# Tuning a nanobody against a Flavobacterium lipocalin-like protein

The target is a lipocalin-like domain-containing protein from an unclassified Flavobacterium.

Target sequence: MKRIISILILSSFLSFIACKNSTENEIRNKYIAEWKSTKKPIPYTATLKINNDNTYDFFSGACMSRSNSKGKWRIENDTIILNSFKPKNCCFLIVFGGNCEKYGKIGENHMFKKSFKDCDLKTEDLYDVFENTKFYIKNEKLVFKKSKVNDCQDLEEWNNDFVLGKTSMK

Starting nanobody, numbered sequentially along the chain: QVQLQESGGGLVQPGGSLRLSCIASGRGVSYHPMGWFRQVPGKERTFVSGISWTGVTTYYVNSVKGRFTISRDRAKNTVYLQMNSLKPEDTAVYYCAALDVPAKLWYWGQGTQVTVSS

Computed backbone of the complex, before any changes:
Amino acid sequence: MKRIISILILSSFLSFIACKNSTENEIRNKYIAEWKSTKKPIPYTATLKINNDNTYDFFSGACMSRSNSKGKWRIENDTIILNSFKPKNCCFLIVFGGNCEKYGKIGENHMFKKSFKDCDLKTEDLYDVFENTKFYIKNEKLVFKKSKVNDCQDLEEWNNDFVLGKTSMK
Amino acid sequence: QVQLQESGGGLVQPGGSLRLSCIASGRGVSYHPMGWFRQVPGKERTFVSGISWTGVTTYYVNSVKGRFTISRDRAKNTVYLQMNSLKPEDTAVYYCAALDVPAKLWYWGQGTQVTVSS
Repeated sequence: MKRIISILILSSFLSFIACKNSTENEIRNKYIAEWKSTKKPIPYTATLKINNDNTYDFFSGACMSRSNSKGKWRIENDTIILNSFKPKNCCFLIVFGGNCEKYGKIGENHMFKKSFKDCDLKTEDLYDVFENTKFYIKNEKLVFKKSKVNDCQDLEEWNNDFVLGKTSMK
Repeated sequence: QVQLQESGGGLVQPGGSLRLSCIASGRGVSYHPMGWFRQVPGKERTFVSGISWTGVTTYYVNSVKGRFTISRDRAKNTVYLQMNSLKPEDTAVYYCAALDVPAKLWYWGQGTQVTVSS
């Protein structure tokens, strides 16, 4: 009786672990893709590549600006969470989605701090900082999950959704 | 609230000159790349010229290169477009634009008409 009960308990535990791992892989596979901004009348390109090795590559640009980012990702409660690496070179940092406290007063911009104190800039390229930055999938789109720090009452345009679509090539 | 206000449009003969101005106001505007787009009725807005938030890097579409000059006065939060050697093909509504890089979105002015004709 103890051996049969122990086998049943162990079997149930192993089945639960296998089911959890399969569900996690299914969620991961939803996110592993290249995600791009949708076409607009005025182009703004953003590309987020979610790689199988738990890294990401991010690029964004327009006719008069370029930014990039690299870092790690993980899944938490059906959401993807990004954290950027520290850049290796001197650049200006920007917090993805903005941060109302760090955006500060007019004329003050803590988000455009140099990556190293008193370093010399080679370009005006920007680095996107991701700090536990969350995205989720809705209607086959990757959607930025805003938090309280992104809610700036004096910047109502920040309430607009940031949305990416899967590329047709996967 | 970010706001952009253009001025300086008008009617000019071919070969003439105009200077457009755009005053920006609102939180963080001094750190936005800014520029000019133009639109002909029935067509999409197209890029004309841009300038980095520092004023150091400038951008031009090929058709205006050498004729148009963009500049920036950071103290006044104002961007200028000097348009020389104007052609009838430059006739359009010119829009000031600012790029909010953290939020990945555009702010737009109301536009100013430029007409180049005899």

All structures and changes in binding described here are computed predictions, not measurements.

## Trial 1: S30Y and W53I

The nanobody's S30, in CDR1, has no lasting contact with the target, while W53, in CDR2, rests against target F92. With S30Y and W53I, predicted affinity is higher, and this design becomes the parent.

Y30 only grazes target N109. I53 meets target F112, and the backbone at both 53 and 54 now hydrogen-bonds to target E124, although T57 loses its bond there. A smaller hydrophobic side chain may let CDR2 settle closer.

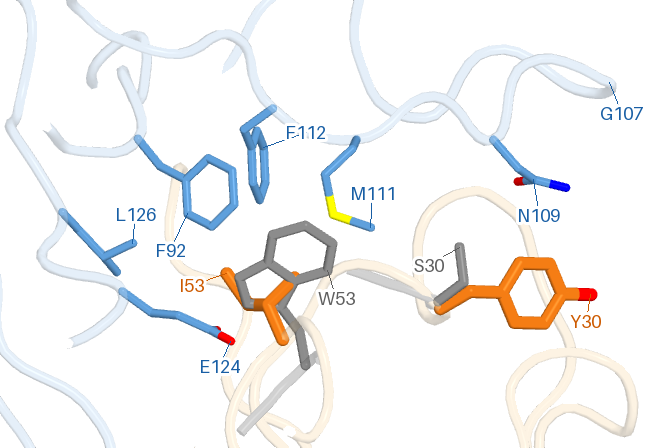
W53I and S30Y near target F92, N109, F112 and E124, with old side chains gray, new ones orange and target residues blue. These views use one predicted model apiece and draw its polar contacts as dashes; only those that persist from model to model count as bonds in the text.

## Trial 2: Y30E, S52G and L99V

Y30 brushes target N109, S52 hydrogen-bonds to target E124, and L99, in CDR3, lies against target Y44. The variant is predicted to bind much more weakly, so the parent stays.

E30 finds no steady partner, glycine has no hydroxyl to offer E124, and the shorter V99 no longer reaches Y44. The nanobody's R27 also loses contacts, so the damage is probably spread across the loops.

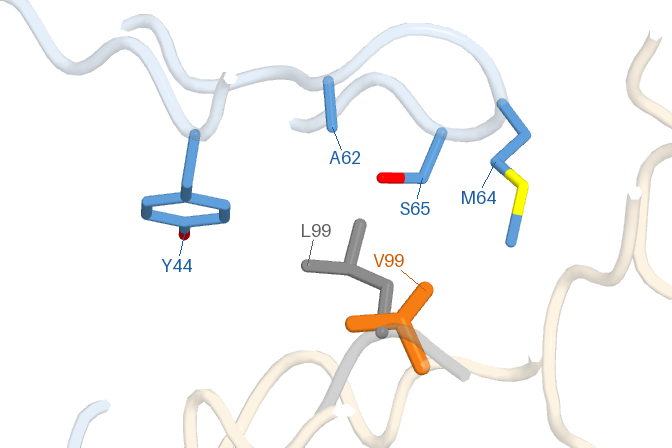
L99V with target Y44, A62, M64 and S65.

## Trial 3: Y31R and L105R

Y31 covers target N109 through F112 and hydrogen-bonds to the H110 backbone. In CDR3, L105 leans on target E157. The modelled interface deteriorates sharply, and the pair is dropped.

R31 stays on much of the same patch without the hydrogen bond, R105 shifts to target W158, and the nanobody's D100 lets go of W158. These contacts don't show which substitution is responsible.

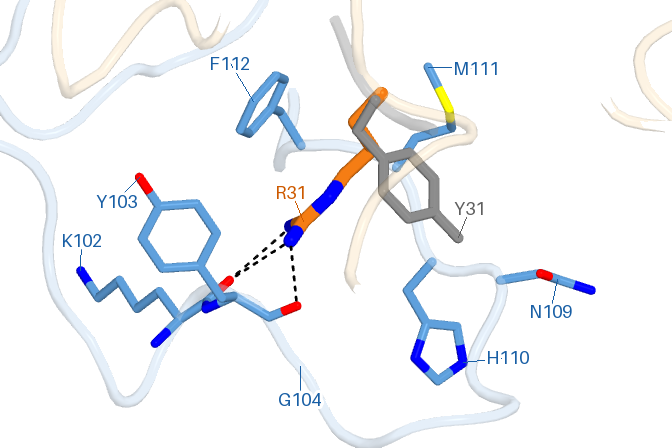
Y31R beside target Y103 and N109 through F112.

## Trial 4: K104A, L105I and Y107E

K104 reaches in among target Y44, F58, F96 and F162, hydrogen-bonds to S60 and S67, and forms a salt bridge with D128. L105 and Y107 both touch target E157. Together the substitutions are predicted to be very harmful, and none is kept.

No reliable binding pose emerges. Losing the lysine is a plausible cause, since alanine can neither fill that pocket nor pair with its acid.

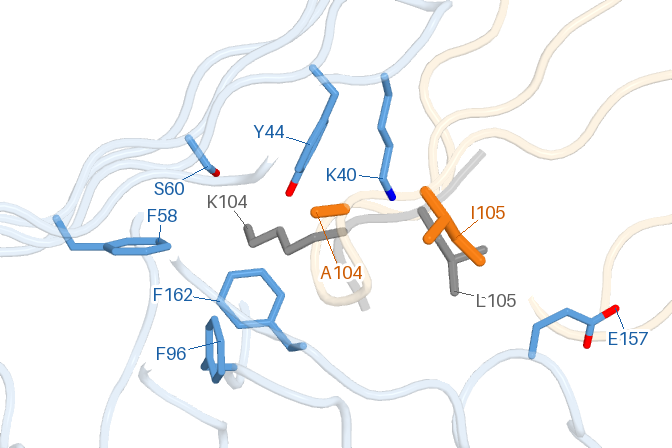
K104A and L105I, overlaid on the parent's pose, with target Y44, S60, F96, E157 and F162.

## Trial 5: G35V, K104F and W106Q

G35 skims target M64, K104 occupies its pocket, and W106 spans target I42, A62 and M64. Predicted affinity is lower, leaving the parent in place.

V35 gains contact with I42 and M64, while Q106 retains only I42, bonding to its backbone. F104 still meets target Y44 and F162 but makes no polar links. Aromatic bulk appears to be a poor stand-in for a charged tip.

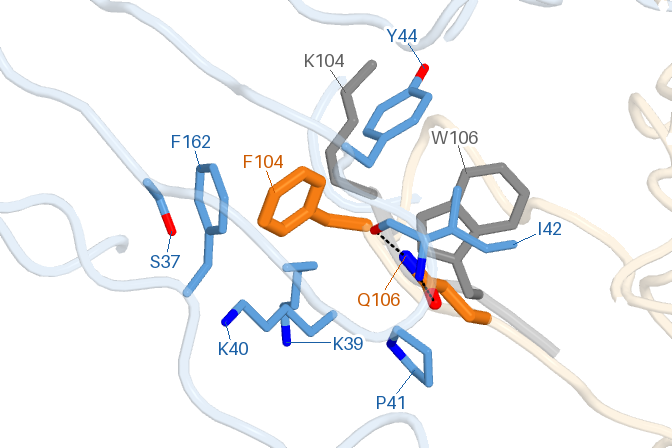
K104F and W106Q near target K39, I42, Y44 and F162.

## Trial 6: Y31L, I51Y, I53Y and T54N

Y31 lies along target N109 through F112, and I51 grazes target M64. I53 touches target F112, T54 touches F92, and both hydrogen-bond to E124. This set is predicted to be deleterious and is discarded.

Y53 makes broad contact with target F92, F112, E124 and L126, and Y51 changes little. However, L31 and N54 disengage and S52 loses its bond to E124, which probably outweighs the gain.

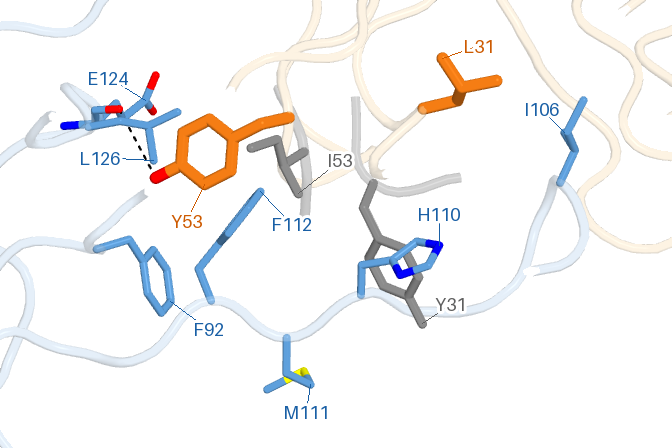
I53Y and Y31L with target F92, H110, F112, E124 and L126.

## Trial 7: Y31K, I53W and K104R

Y31 and I53 share target F112, while K104 pairs with target D128. Predicted affinity is far lower, and the parent stands.

K31 keeps only F112, and W53 returns to target F92 without the backbone bond to E124. R104 preserves the salt bridge but loses target S67 and F58. The pocket may fit lysine better than the broader arginine, though the other substitutions could account for the drop.

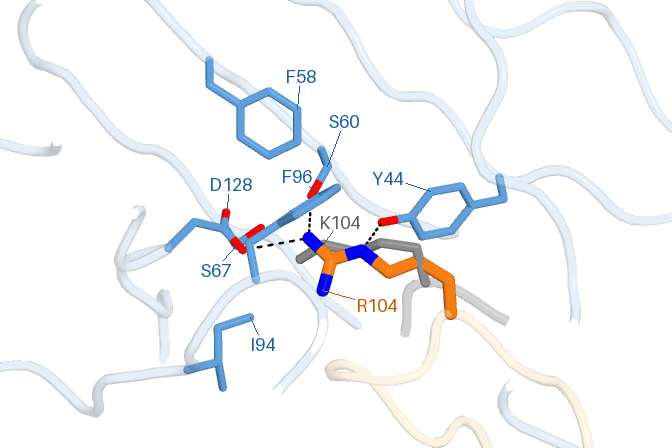
K104R among target Y44, F58, S60, S67, F96 and D128.

## Trial 8: S52P, K104S and L105Y

S52 bonds to target E124, K104 reaches target D128, and L105 touches target E157. The combination is predicted to be strongly deleterious and goes no further.

The model cannot place this nanobody with confidence. Serine is too short to do the lysine's job, and proline may also distort CDR2.

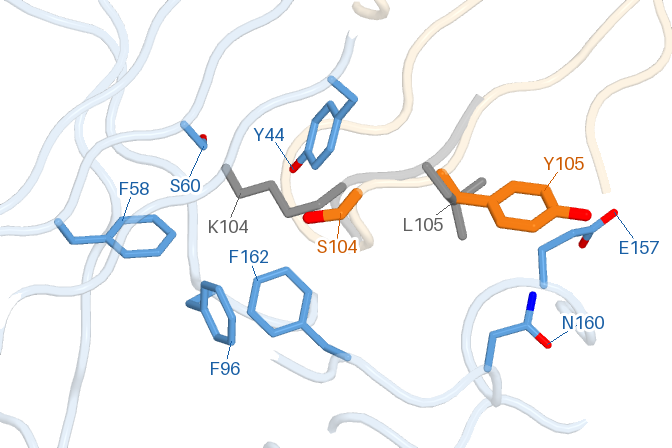
K104S and L105Y, overlaid on the parent's pose, with target Y44, F96, E157 and F162.

## Trial 9: Y30R, Y31K and L105F

Y30 sits loosely by target N109, Y31 covers N109 through F112, and L105 meets target E157. Binding is predicted to be much weaker, so nothing carries forward.

R30 remains marginal, K31 keeps just H110 and F112, and F105 adds target W158. R27 loses its salt bridge to target D154, suggesting that CDR1 as a whole has loosened.

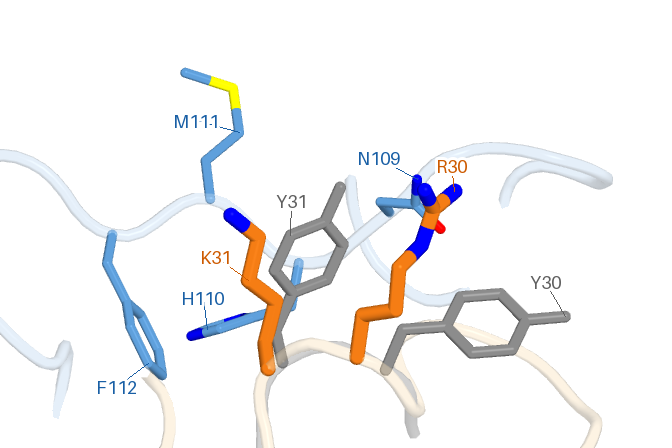
Y31K and Y30R beside target N109 through F112.

## Trial 10: R27Y, G35S and Y59G

R27, in CDR1, hydrogen-bonds to the target backbone at C100, Y103 and G104 and forms a salt bridge with D154. G35 grazes target M64, and Y59, in CDR2, rests on it. The modelled interface deteriorates, and the parent is retained.

Y27 touches only target L155, while S35 and G59 make glancing contacts. Tyrosine cannot reproduce arginine's charge and fan of hydrogen-bond donors, and uncovering M64 likely adds to the cost.

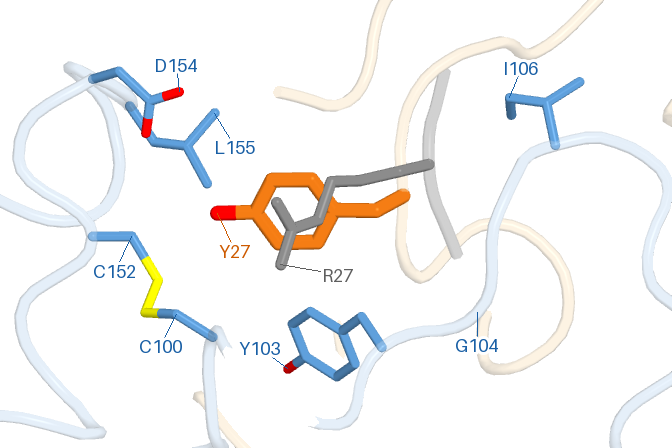
R27Y with target C100, Y103, G104, D154 and L155.

## Trial 11: Y30S, P33R and W106F

Y30 brushes target N109, CDR1's P33 sits against target M64 and S65, and W106 covers target I42, A62 and M64. Predicted affinity is much lower, and the variant is set aside.

Its pose is too uncertain to read. Arginine may crowd the snug site beside M64, while phenylalanine offers less surface than tryptophan.

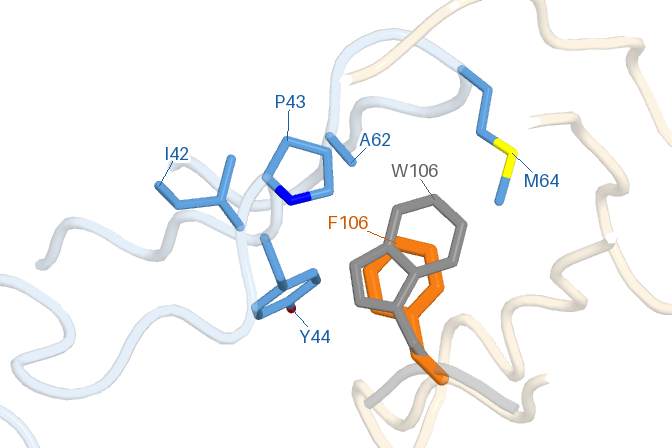
W106F near target I42, Y44, A62 and M64.

## Trial 12: T57I, P102E, A103L and L105R

T57, in CDR2, has no steady partner. In CDR3, P102 touches target I94 and F112 and shares a backbone hydrogen bond with G97, A103 meets target W158, and L105 meets E157. The variant is predicted to bind more tightly and becomes the new parent.

I57 reaches target T123 and E124. E102 keeps the proline's contacts and adds a bond to the target's V95 backbone. L103 extends to target G97 and N160, and R105 bonds to the backbone of E157 and N159. Longer side chains seem to reach unused surface and backbone groups, but the credit is shared: R105 was also in the failed pair of trial 3.

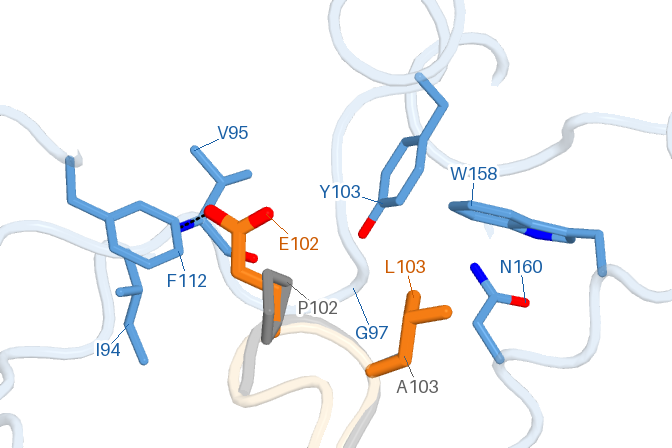
P102E and A103L with target I94, V95, G97, W158 and N160.

## Trial 13: D100S, E102G, R105P and W106F

In CDR3, D100 skims target Y103, E102 and R105 bond to the target backbone, and W106 covers the patch around target M64. These substitutions are predicted to be highly harmful, and the parent is unchanged.

No dependable pose is found. Glycine and proline remove bonding side chains and probably alter the loop's shape too.

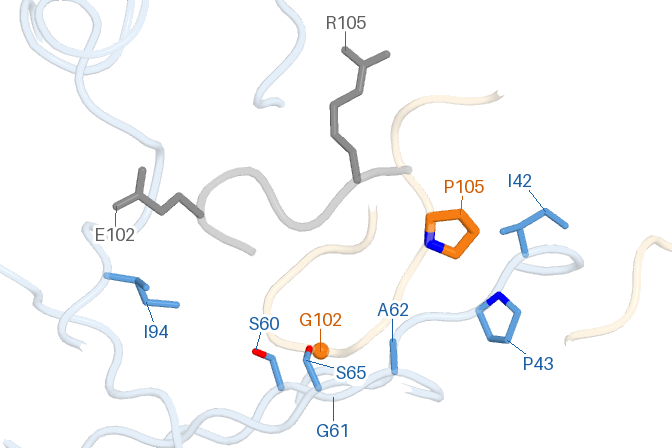
E102G and R105P, overlaid on the parent's pose, with target I42, S60, A62 and I94.

## Trial 14: Y31R, H32K and S52V

Y31 bonds to the target backbone from E108 to H110, neighboring H32 touches target F112, and S52 bonds to target E124. The modelled interface improves, making this the parent.

R31 lies against target H110 and F112, K32 hydrogen-bonds to target Y103, and V52 trades serine's bond for simple contact with E124. The new link to Y103 may help, but with other hydrogen bonds lost, the contacts don't fully explain the gain. Y31R fared badly in trial 3, so its value may depend on its company.

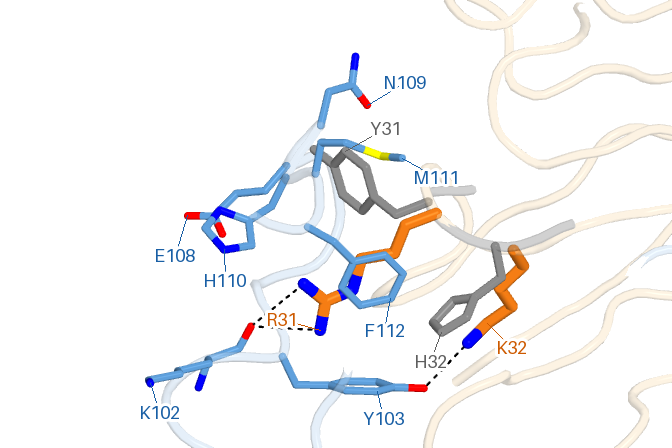
Y31R and H32K with target Y103, H110 and F112.

## Trial 15: R31K, P33Y, I53Y and Y59F

R31 touches target H110 and F112, I53 nestles against target M111, F112 and E124, and P33 and Y59 both contact target M64. Predicted affinity is far lower, and the set is rejected.

The model settles on no trustworthy pose. One possibility is that tyrosine is too large for position 33.

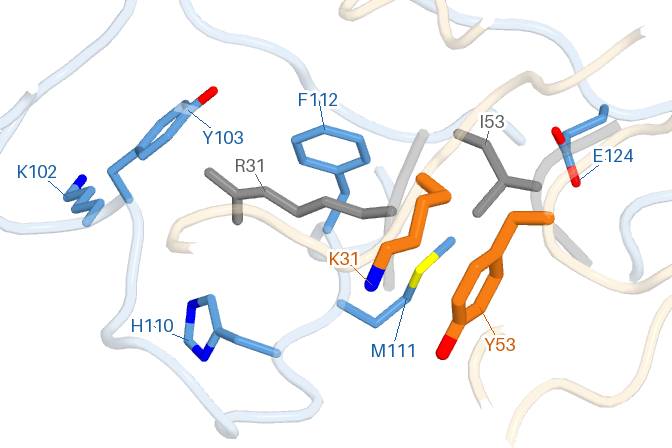
I53Y and R31K, overlaid on the parent's pose, with target H110, M111, F112 and E124.

## Trial 16: Y30L, P33G and E102S

Y30 rests on target N109, P33 on M64, and E102 on I94, V95, G98 and F112. This variant is predicted to bind much more weakly, so the parent remains.

L30 keeps N109, but G33 almost loses M64. S102 preserves the hydrogen bonds to target V95 and G97 while giving up the surrounding packing. Close fit and proline's rigidity may matter more than the new backbone bonds that CDR1 picks up.

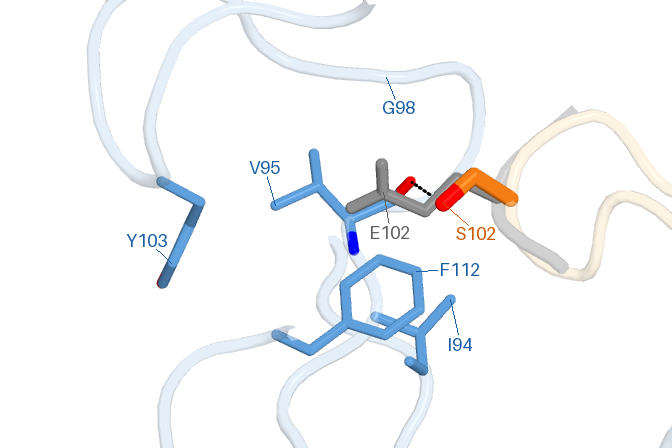
E102S beside target I94, V95, G98 and F112.

## Trial 17: R27K, P33M and L103Q

R27 bonds to the target's G104 backbone and pairs with D154, P33 meets target M64, and L103 lies on target W158 and N160. The trio is predicted to be severely deleterious and is not adopted.

Without a credible pose, reasons are speculative. Lysine has fewer donors than arginine, methionine lacks proline's constraint, and glutamine is a more polar partner for W158.

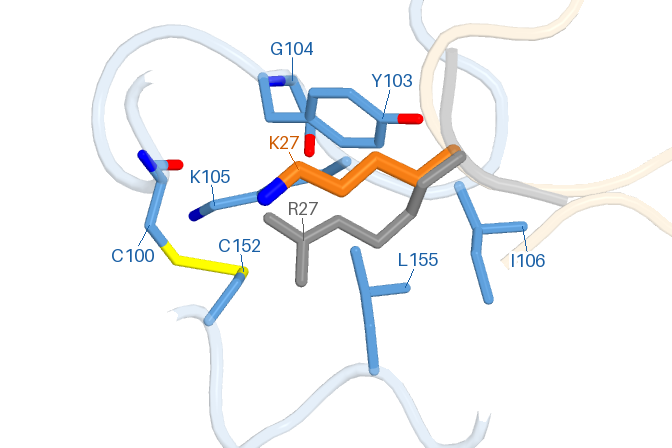
R27K, overlaid on the parent's pose, with target Y103, G104, K105 and L155.

## Trial 18: V101S and R105P

V101, in CDR3, sits among target I94, F112 and L126, while R105 hydrogen-bonds to target N159 and the D161 backbone. The modelled interface deteriorates badly, and the parent holds.

The pose is again unresolved. Serine puts a hydroxyl in a greasy site, and proline cannot donate hydrogen bonds, so either could be responsible.

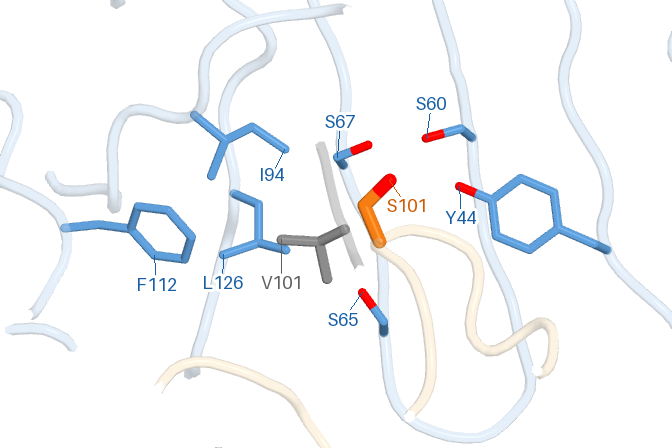
V101S, overlaid on the parent's pose, with target I94, F112 and L126.

## What this target wants

The best design comes from trial 14 and also carries the substitutions from trials 1 and 12. Its modelled interface is confident, and it is predicted to bind far more tightly than the start.

Final sequence: QVQLQESGGGLVQPGGSLRLSCIASGRGVYRKPMGWFRQVPGKERTFVSGIVITGVITYYVNSVKGRFTISRDRAKNTVYLQMNSLKPEDTAVYYCAALDVELKRWYWGQGTQVTVSS

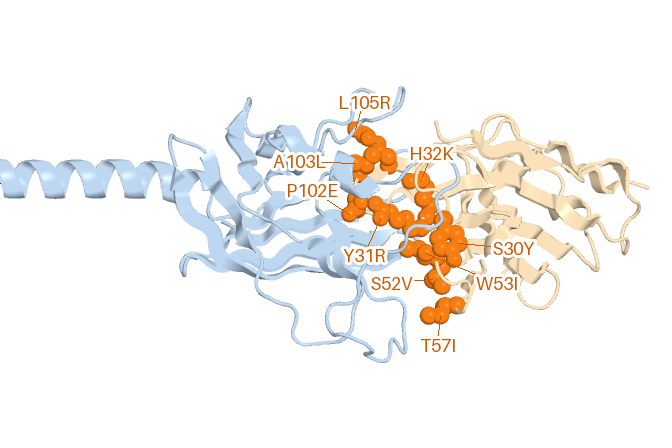
The final complex, with the target pale blue, the nanobody pale orange and side chains that differ from the start as orange spheres.

Every trial combined substitutions, so single-position preferences are inferences. The predictions favor a CDR3 built around K104, whose slender chain passes the target's aromatic residues to reach D128. They favor hydrophobic side chains around it: V101 against target I94 and L126, L103 against W158, and the large W106 over I42 and M64. Long polar residues, E102 and R105, suit the target's accessible backbone.

In CDR1, the predictions favor R27 for target D154 and the nearby backbone, a compact, rigid P33 at M64, and R31 together with K32 near F112 and Y103. In CDR2, they favor modest branched side chains at 52, 53 and 57, with T54 bonding to target E124 and Y59 covering M64.

Every variant that replaced R27, P33, K104 or W106 was predicted to bind more weakly, even with look-alike residues. The predictions also argue against shrinking E102, making V101 polar, or putting proline at 52 or 105.